The target is an Nlp family transcriptional regulator from Magnetovibrionaceae.

Target sequence: MAKQKDTHWWDVKAALGKKGISLSEVALRHGVSTAAIAKIKRVPNARLQSAIAEVLGAAPQDIWPSRYYVSSGRPVRPSTWLRKNNRTMRRAHVKKSEAA

Starting nanobody, numbered sequentially along the chain: EVQLVESGGGLVQTGGSLRLSCTASGSISLNYNMGWYRQVPGTQYELVAGIGFFGNLDYEDSVKGRFTISRDNAKNTLYLQMNSLKPEDTGMYYCAGRLSRSNRLSWGQGTQVTVSS

Here is the predicted structure of the unmutated complex.
């Protein structure tokens, strides 16, 4: 407990659309494939998250709160984040000490 | 430097209402996530209500239907309308949010809410 929910991916895409820019254009500007940037839906990527946030005029910490530490604002490592998300997605043991 | 200033706390009886206000000093040129947090002694801060960058709302289950978060962009102010208050709502309430493109949340000093039986 302690963080607002991440923005739904469809809302991120809609916001980009309102700015007149596609995920493909963001990908092109940053030298990555459209598939690579689309992976952000499921896998953290701080550089590409910042790229999207810049277009939207937002902080990436506000778009994806779960992907950043609250106190420092630094990105959670993708491996750490995936481990937590894999437990939730696989209905692994819920650790009572990690409830917030 | 932008600062958050809370007001509107106080002592109220069970069933009563309070409206908390949080005003940002200085200019806010971008919409950011803002929220109200409360601290019960001996516990961590918990999000009571949040309003996201896109206007999405988050509420703690225990306050749903009783509390309403809103924002007045013209007044640069975040509100928390608290109705049907219960003794368990007693605590220090903080406004928090990202007021610039910094990596850190900005926190207010807090306003005390005390709900008597």
């Amino acid at each position: 407990m302690a963080k607002q929910k991440d923005t739904h991916w469809w809302d991120v895409k809609a916001a980009l659309g309102k700015k007149g820019i596609s995920l493909s254009e963001v990908a092109l500007r940053h030298g990555v494939s459209t598939a690579a940037i689309a992976k952000i839906k499921r896998v953290p990527n701080a550089r590409l998250q910042s790229a999207i946030a810049e277009v939207l005029g937002a902080a990436p910490q506000d778009i994806w709160p779960s992907r950043y530490y609250v106190s420092s604002g630094r990105p959670v490592r993708p491996s750490t984040w995936l481990r937590k998300n894999n437990r939730t997605m696989r209905r692994a043991h819920v650790k009572k000490s990690e409830a917030a | 430097e932008v600062q958050l200033v809370e007001s509107g706390g106080g002592l109220v009886q069970t069933g009563g209402s309070l409206r908390l206000s949080c005003t940002a000093s200085g200019s806010i040129s971008l919409n950011y996530n803002m929220g109200w947090y409360r601290q019960v002694p001996g516990t961590q801060y918990e999000l009571v209500a949040g309003i996201g960058f896109f206007g999405n709302l988050d509420y703690e289950d225990s306050v749903k239907g009783r509390f309403t978060i809103s924002r007045d962009n013209a007044k640069n102010t975040l509100y928390l309308q608290m109705n049907s208050l219960k003794p368990e709502d007693t605590g220090m309430y903080y406004c928090a949010g990202r007021l610039s493109r910094s990596n850190r949340l900005s926190w207010g000093q807090g306003t005390q809410v005390t709900v008597s039986s």

All structures and binding changes below are a model's predictions, not measurements.

The first mutant swaps Y to G at position 32 and N to R at position 103, and predicted binding is greatly improved. Binder Y32 rested against target D62, which glycine only grazes. N103 hydrogen-bonded to target Q61, while the longer arginine lies along target S72 and G73 and bonds to the S72 backbone, despite the nearby positive charge of target R74. The pose shifts: binder R98 trades its salt bridge with target D62 for a bond to the V70 backbone, and binder L105 pairs backbones with target S71. Engaging this loop plausibly drives the gain. This mutant becomes the template.

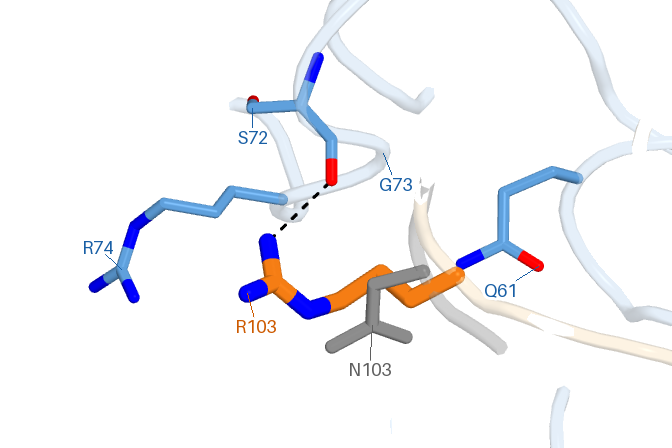
N to R at position 103 near target Q61, S72, G73 and R74, with the old side chain gray, the new one orange and target residues blue. The close-ups each come from a single predicted structure, whose polar contacts are dashed; some don't hold up in repeat predictions, and the text doesn't count them.

Next come G to D at position 50 and D to E at position 58, both in CDR2. The predicted effect is positive. Where glycine hardly reached target Q4, aspartate hydrogen-bonds to it and to the backbone of target M1 and K3. The longer E58 settles against target K3. Acidic groups probably suit this lysine-rich N-terminus, and both swaps join the template.

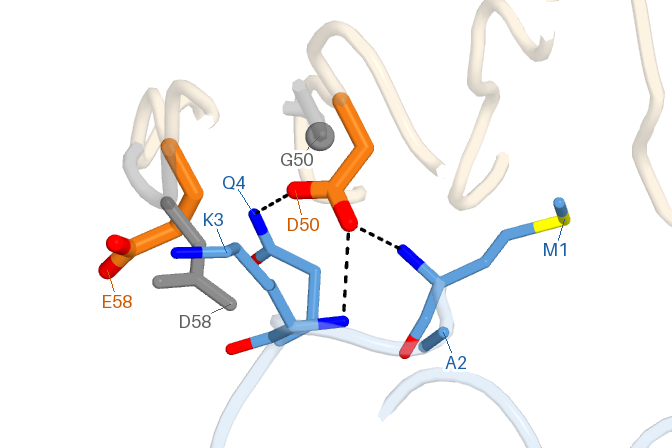
G to D at position 50 and D to E at position 58, beside target M1 to Q4.

With R to P at position 104 and L to R at position 105, predicted binding is sharply reduced. These CDR3 residues had contacted target S72, S71 and M1, and the model can no longer place the binder reliably. Proline may distort the backbone that pairs with target S71, or another arginine may be unwelcome near target R74.

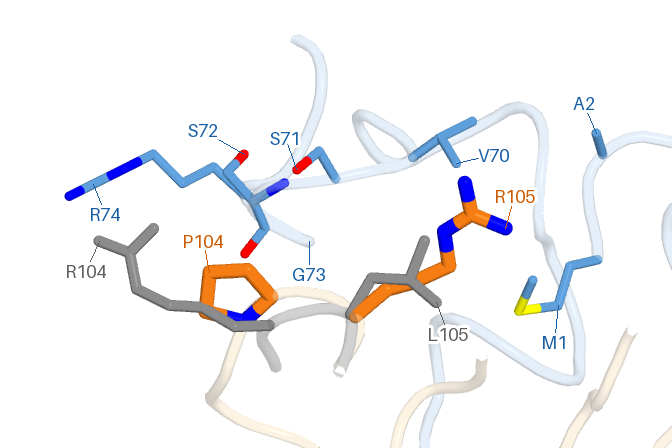
R to P at position 104 and L to R at position 105, overlaid on the earlier pose near target M1 and V70 to R74.

Swapping D back to G at position 50, with S to D at position 102, has a negative predicted effect. Glycine gives up the aspartate's hydrogen bonds to target M1, K3 and Q4. Neither residue at binder position 102 makes a lasting contact, so the lost bonds are the likelier cause.

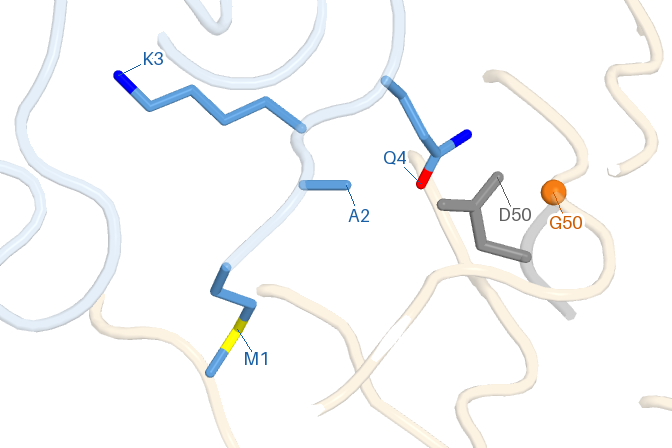
D to G at position 50, beside target M1 to Q4.

For D to Q at position 50 plus R to E at position 103, predicted binding is greatly reduced. The pose moves, and the neutral glutamine bonds to the target K5 backbone in place of the aspartate's partners. Binder R103 lay against target G73 and R74, but glutamate keeps only G73. An opposite charge might seem ideal beside R74, yet no salt bridge appears.

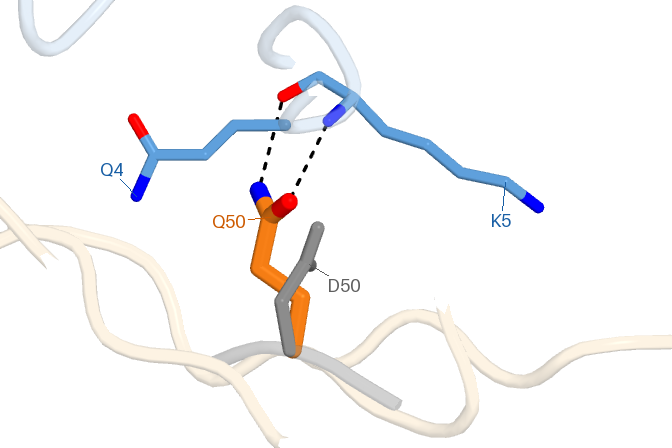
D to Q at position 50, with target Q4 and K5.

L to F at position 57 and E to R at position 58 give a strongly negative predicted effect. Binder position 57 stays off the target either way. Arginine leaves the glutamate's spot against target K3 and bonds to the K5 backbone, while the pose shifts and binder D50 loses target Q4. A positive charge among these lysines is the natural suspect.

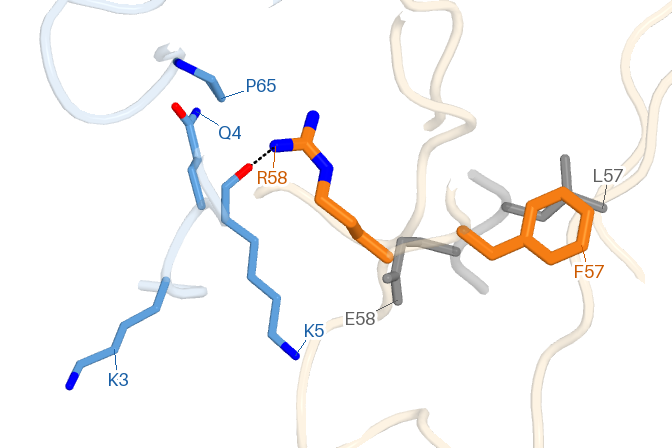
L to F at position 57 and E to R at position 58, with target K3, Q4, K5 and P65.

The next mutant carries G to N at position 52 and F to L at position 54, and predicted binding is improved. Binder N52 only brushes target T7. F54 sat against target T7 and A15, whereas the smaller leucine rests on D11. In the shifted pose, binder N33 and M34 hydrogen-bond to target Q4, and D50 no longer does. The benefit may come from this reseating as a whole. This is the new template.

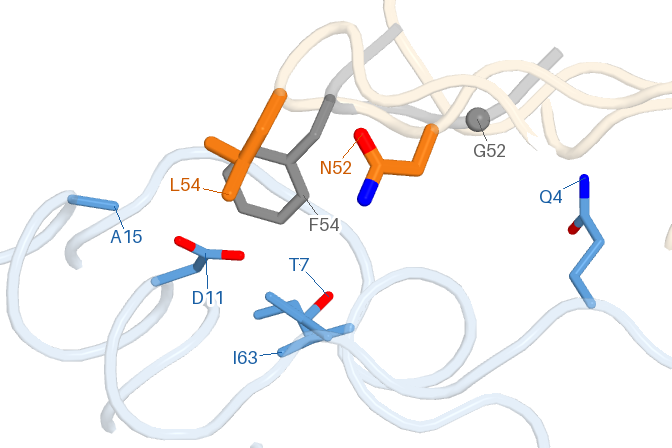
G to N at position 52 and F to L at position 54, with target Q4, T7, D11 and A15.

Predicted binding is heavily reduced by I to Y at position 51 with L to M at position 105. Old and new residues alike only skim the target, at Q4 and around V70 respectively. Binder M34 loses its backbone bond to target Q4, and E58 comes off target K5. A bulky tyrosine may disturb the base of CDR2, though the direct contacts explain little.

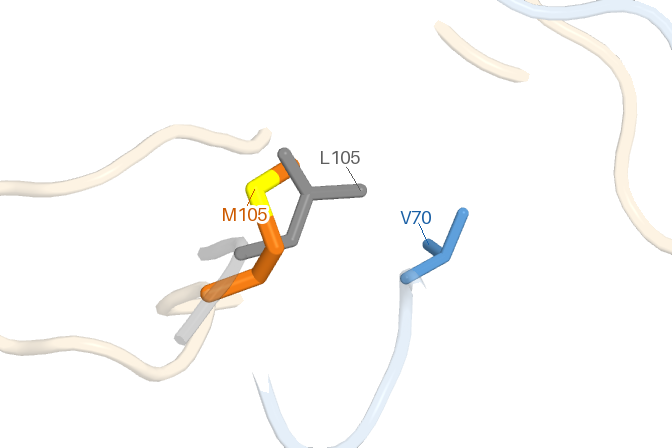
L to M at position 105, beside target V70.

I to L at position 51 and R to S at position 101 have a negative predicted effect. Leucine is as marginal at target Q4 as isoleucine was. Binder R101, however, stretched across target G57, A58 and A59, and serine makes no stable contact. Covering these small residues seems to take a long side chain.

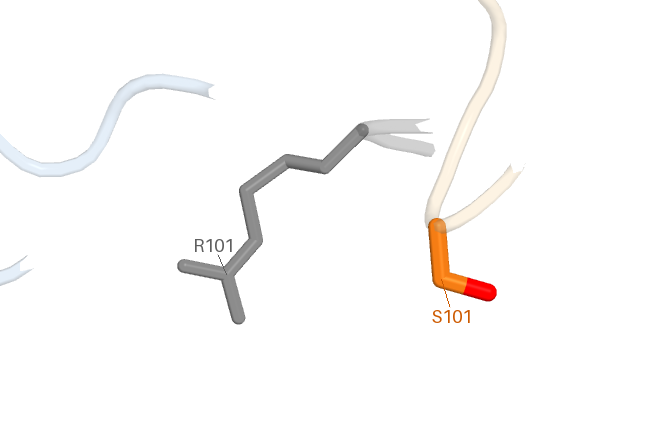
R to S at position 101, with no target residue close enough to be drawn.

When G to Y at position 35 is paired with F to N at position 53, predicted binding is drastically reduced. The model finds no dependable arrangement for the complex. Binder F53 filled a patch formed by target T7, A58, D62 and I63, which a small polar asparagine is unlikely to cover. Tyrosine could also crowd the spot where binder G35 approached target Q4.

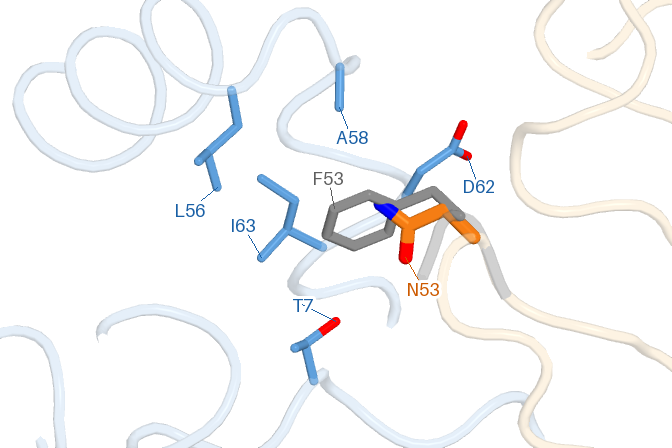
F to N at position 53, with target T7, L56, A58, D62 and I63.

The predicted effect of L to M at position 54 and R to Q at position 98 is strongly negative. Methionine keeps the leucine's contact with target D11. In this template, binder R98 again forms a salt bridge with target D62 and lies against Q61, while glutamine merely grazes target V70. Binder R101 also slips off target G57 and A58. Losing the charge pair probably matters most.

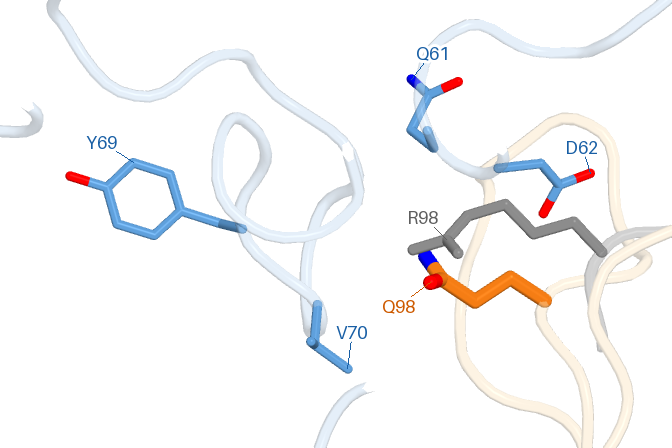
R to Q at position 98, with target Q61, D62, Y69 and V70.

With F to Y at position 53 and R to G at position 101, predicted binding is reduced. Tyrosine keeps the phenylalanine's contacts and adds a hydrogen bond to target T7, although binder L54 leaves target D11. Glycine abandons target G57 to A59, as serine did, which again points to the missing arginine.

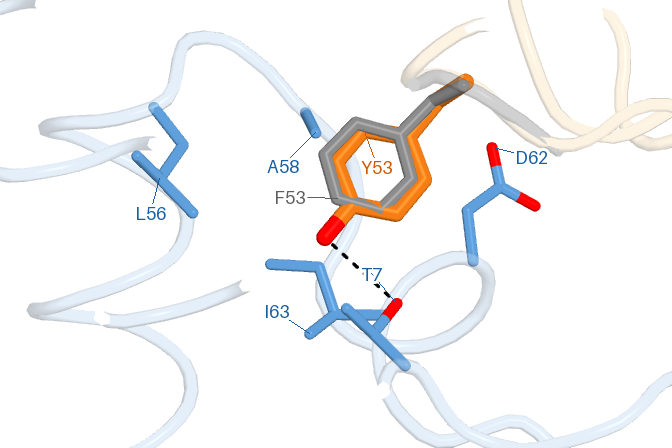
F to Y at position 53, with target T7, L56, A58, D62 and I63.

N to Y at position 56 and R to I at position 104 come next, and the predicted effect is strongly negative. Tyrosine leans on and hydrogen-bonds to target D11, which asparagine scarcely reached. Isoleucine meets target S71, where arginine was only loosely placed. Both look like gains, so the contacts don't explain the result.

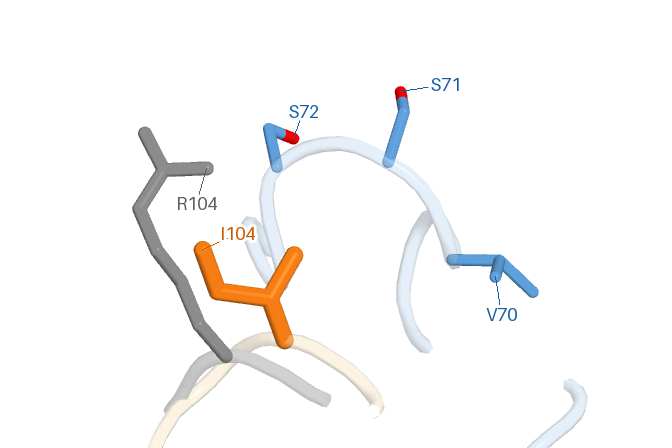
R to I at position 104, beside target V70, S71 and S72.

Another mutant takes N to H at position 33 and R to H at position 98. Predicted binding is greatly reduced. Binder H33 stays against target Q4 and D62 but loses the bond to Q4 and part of the bonding to D62. H98 keeps target Q61 without the D62 salt bridge, as might be expected of a shorter, mostly neutral side chain. Both swaps thus loosen the hold on the same aspartate.

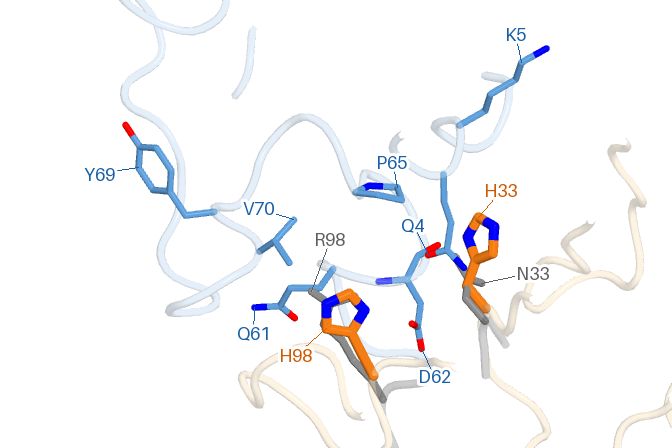
N to H at position 33 and R to H at position 98, with target Q4, Q61, D62 and V70.

Combining G to L at position 32 with R to G at position 101 has a large negative predicted effect. Leucine gets no more out of target D62 than glycine did, and the arginine's contacts with target G57 to A59 vanish. The drop exceeds that of the earlier glycine 101 mutant, so either binder L32 adds a cost or Y53 softened the loss there.

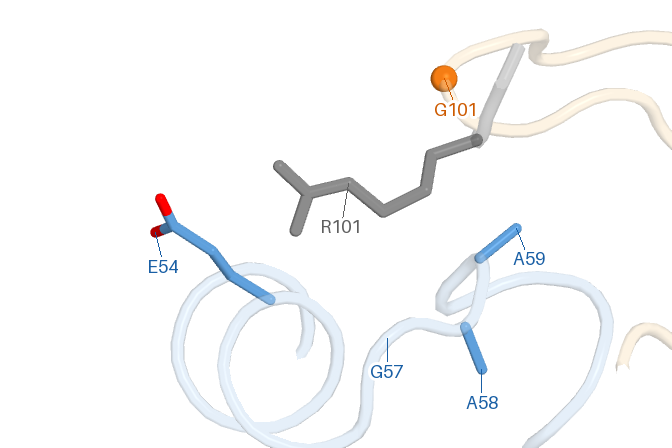
R to G at position 101, with target E54, G57, A58 and A59.

D to G at position 50 returns, now with R to L at position 104, and predicted binding is improved. By this stage binder D50 touches target Q4 without hydrogen bonds, so removing it probably costs less than before. Leucine settles against target S72 and removes a positive charge from the vicinity of target R74. Binder E58 gains contact with target Q4 and a bond to the K5 backbone, while binder N33 and M34 let go of Q4. Both swaps enter the template.

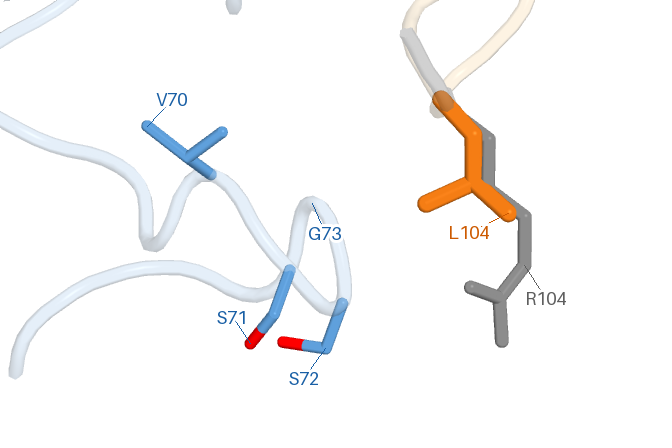
R to L at position 104, beside target V70 to G73.

For F to H at position 53 and R to G at position 98, the predicted effect is severely negative. The binder's placement becomes too uncertain to read contacts from. The mutant makes the ring facing target L56, A58 and I63 more polar and deletes the salt bridge to target D62, and either could be responsible.

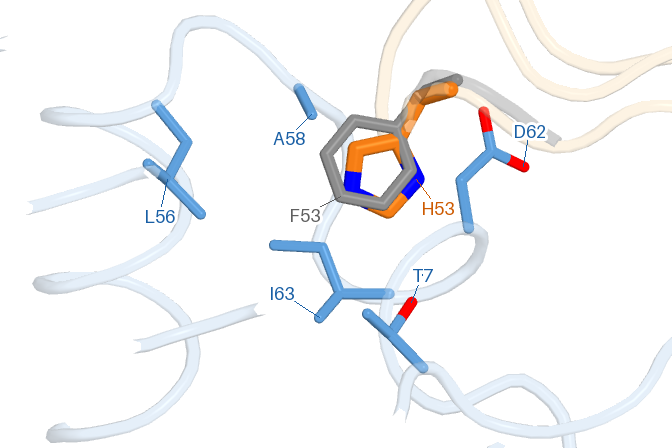
F to H at position 53, overlaid on the earlier pose with target T7, L56, A58, D62 and I63.

L to P at position 54 with S to L at position 102 leaves predicted binding much reduced. Proline still meets target D11, and the new leucine loses the serine's faint contact with target A59. Binder F53 comes off target D62, E58 off Q4 and R103 off G73. Proline may bend CDR2 enough to unsettle its neighbors.

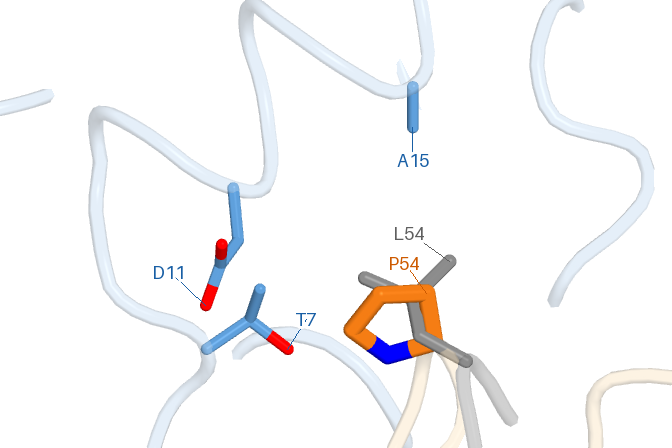
L to P at position 54, with target T7, D11 and A15.

N to I at position 52 and L to S at position 104 produce a strongly negative predicted effect. Isoleucine makes firmer contact with target Q4 than asparagine did, but binder N56 loses a hydrogen bond to target D11 and F53 loses D62. Serine only skims the target loop where leucine rested on S72. The damage could lie in either binder loop.

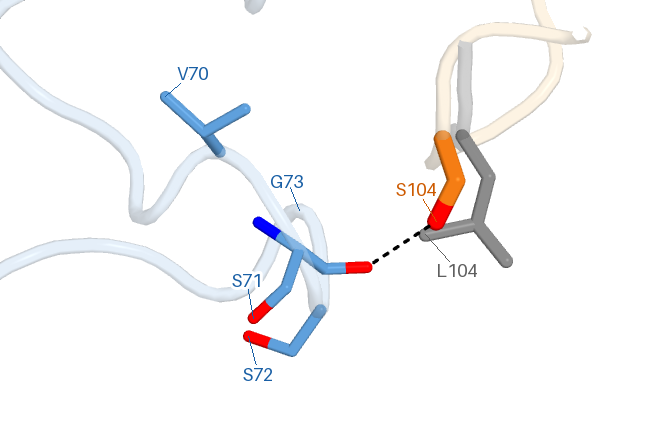
L to S at position 104, beside target V70 to G73.

The best design is the template carrying G32, N52, L54, E58, R103 and L104, with position 50 back at glycine. Its interface is modelled confidently, and predicted binding is greatly improved over the start.

Final sequence: EVQLVESGGGLVQTGGSLRLSCTASGSISLNGNMGWYRQVPGTQYELVAGINFLGNLEYEDSVKGRFTISRDNAKNTLYLQMNSLKPEDTGMYYCAGRLSRSRLLSWGQGTQVTVSS

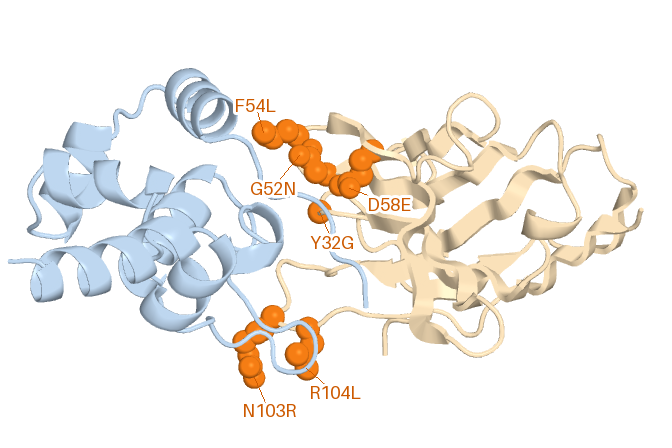
The whole final complex, with the target pale blue, the binder pale orange and side chains that differ from the start as orange spheres.

Since the swaps came in pairs, the preferences at single positions are inferences. The predictions favor a binder centered on target D62, with arginine at position 98 for the salt bridge and asparagine at 33 for backbone-involving hydrogen bonds. Beside them, a large aromatic ring at 53, here phenylalanine, covers target T7, L56, A58 and I63, and arginine at 101 reaches over target G57 and A58.

Around that core, they favor glutamate at binder position 58 by target Q4 and K5, leucine at 54 and asparagine at 56 by target D11, and arginine at 103 with leucine at 104 on the target's S72 and G73 loop. Glycine suffices at 32, and aspartate at 50 seems useful only in a pose that lets it hydrogen-bond.

They disfavor shortening binder R98 or R101, reversing the charge at 58 or 103, asparagine or histidine at 53, proline at 54 or 104, and tyrosine at 35, 51 or 56. An added contact at the edge is no guarantee of better predicted binding.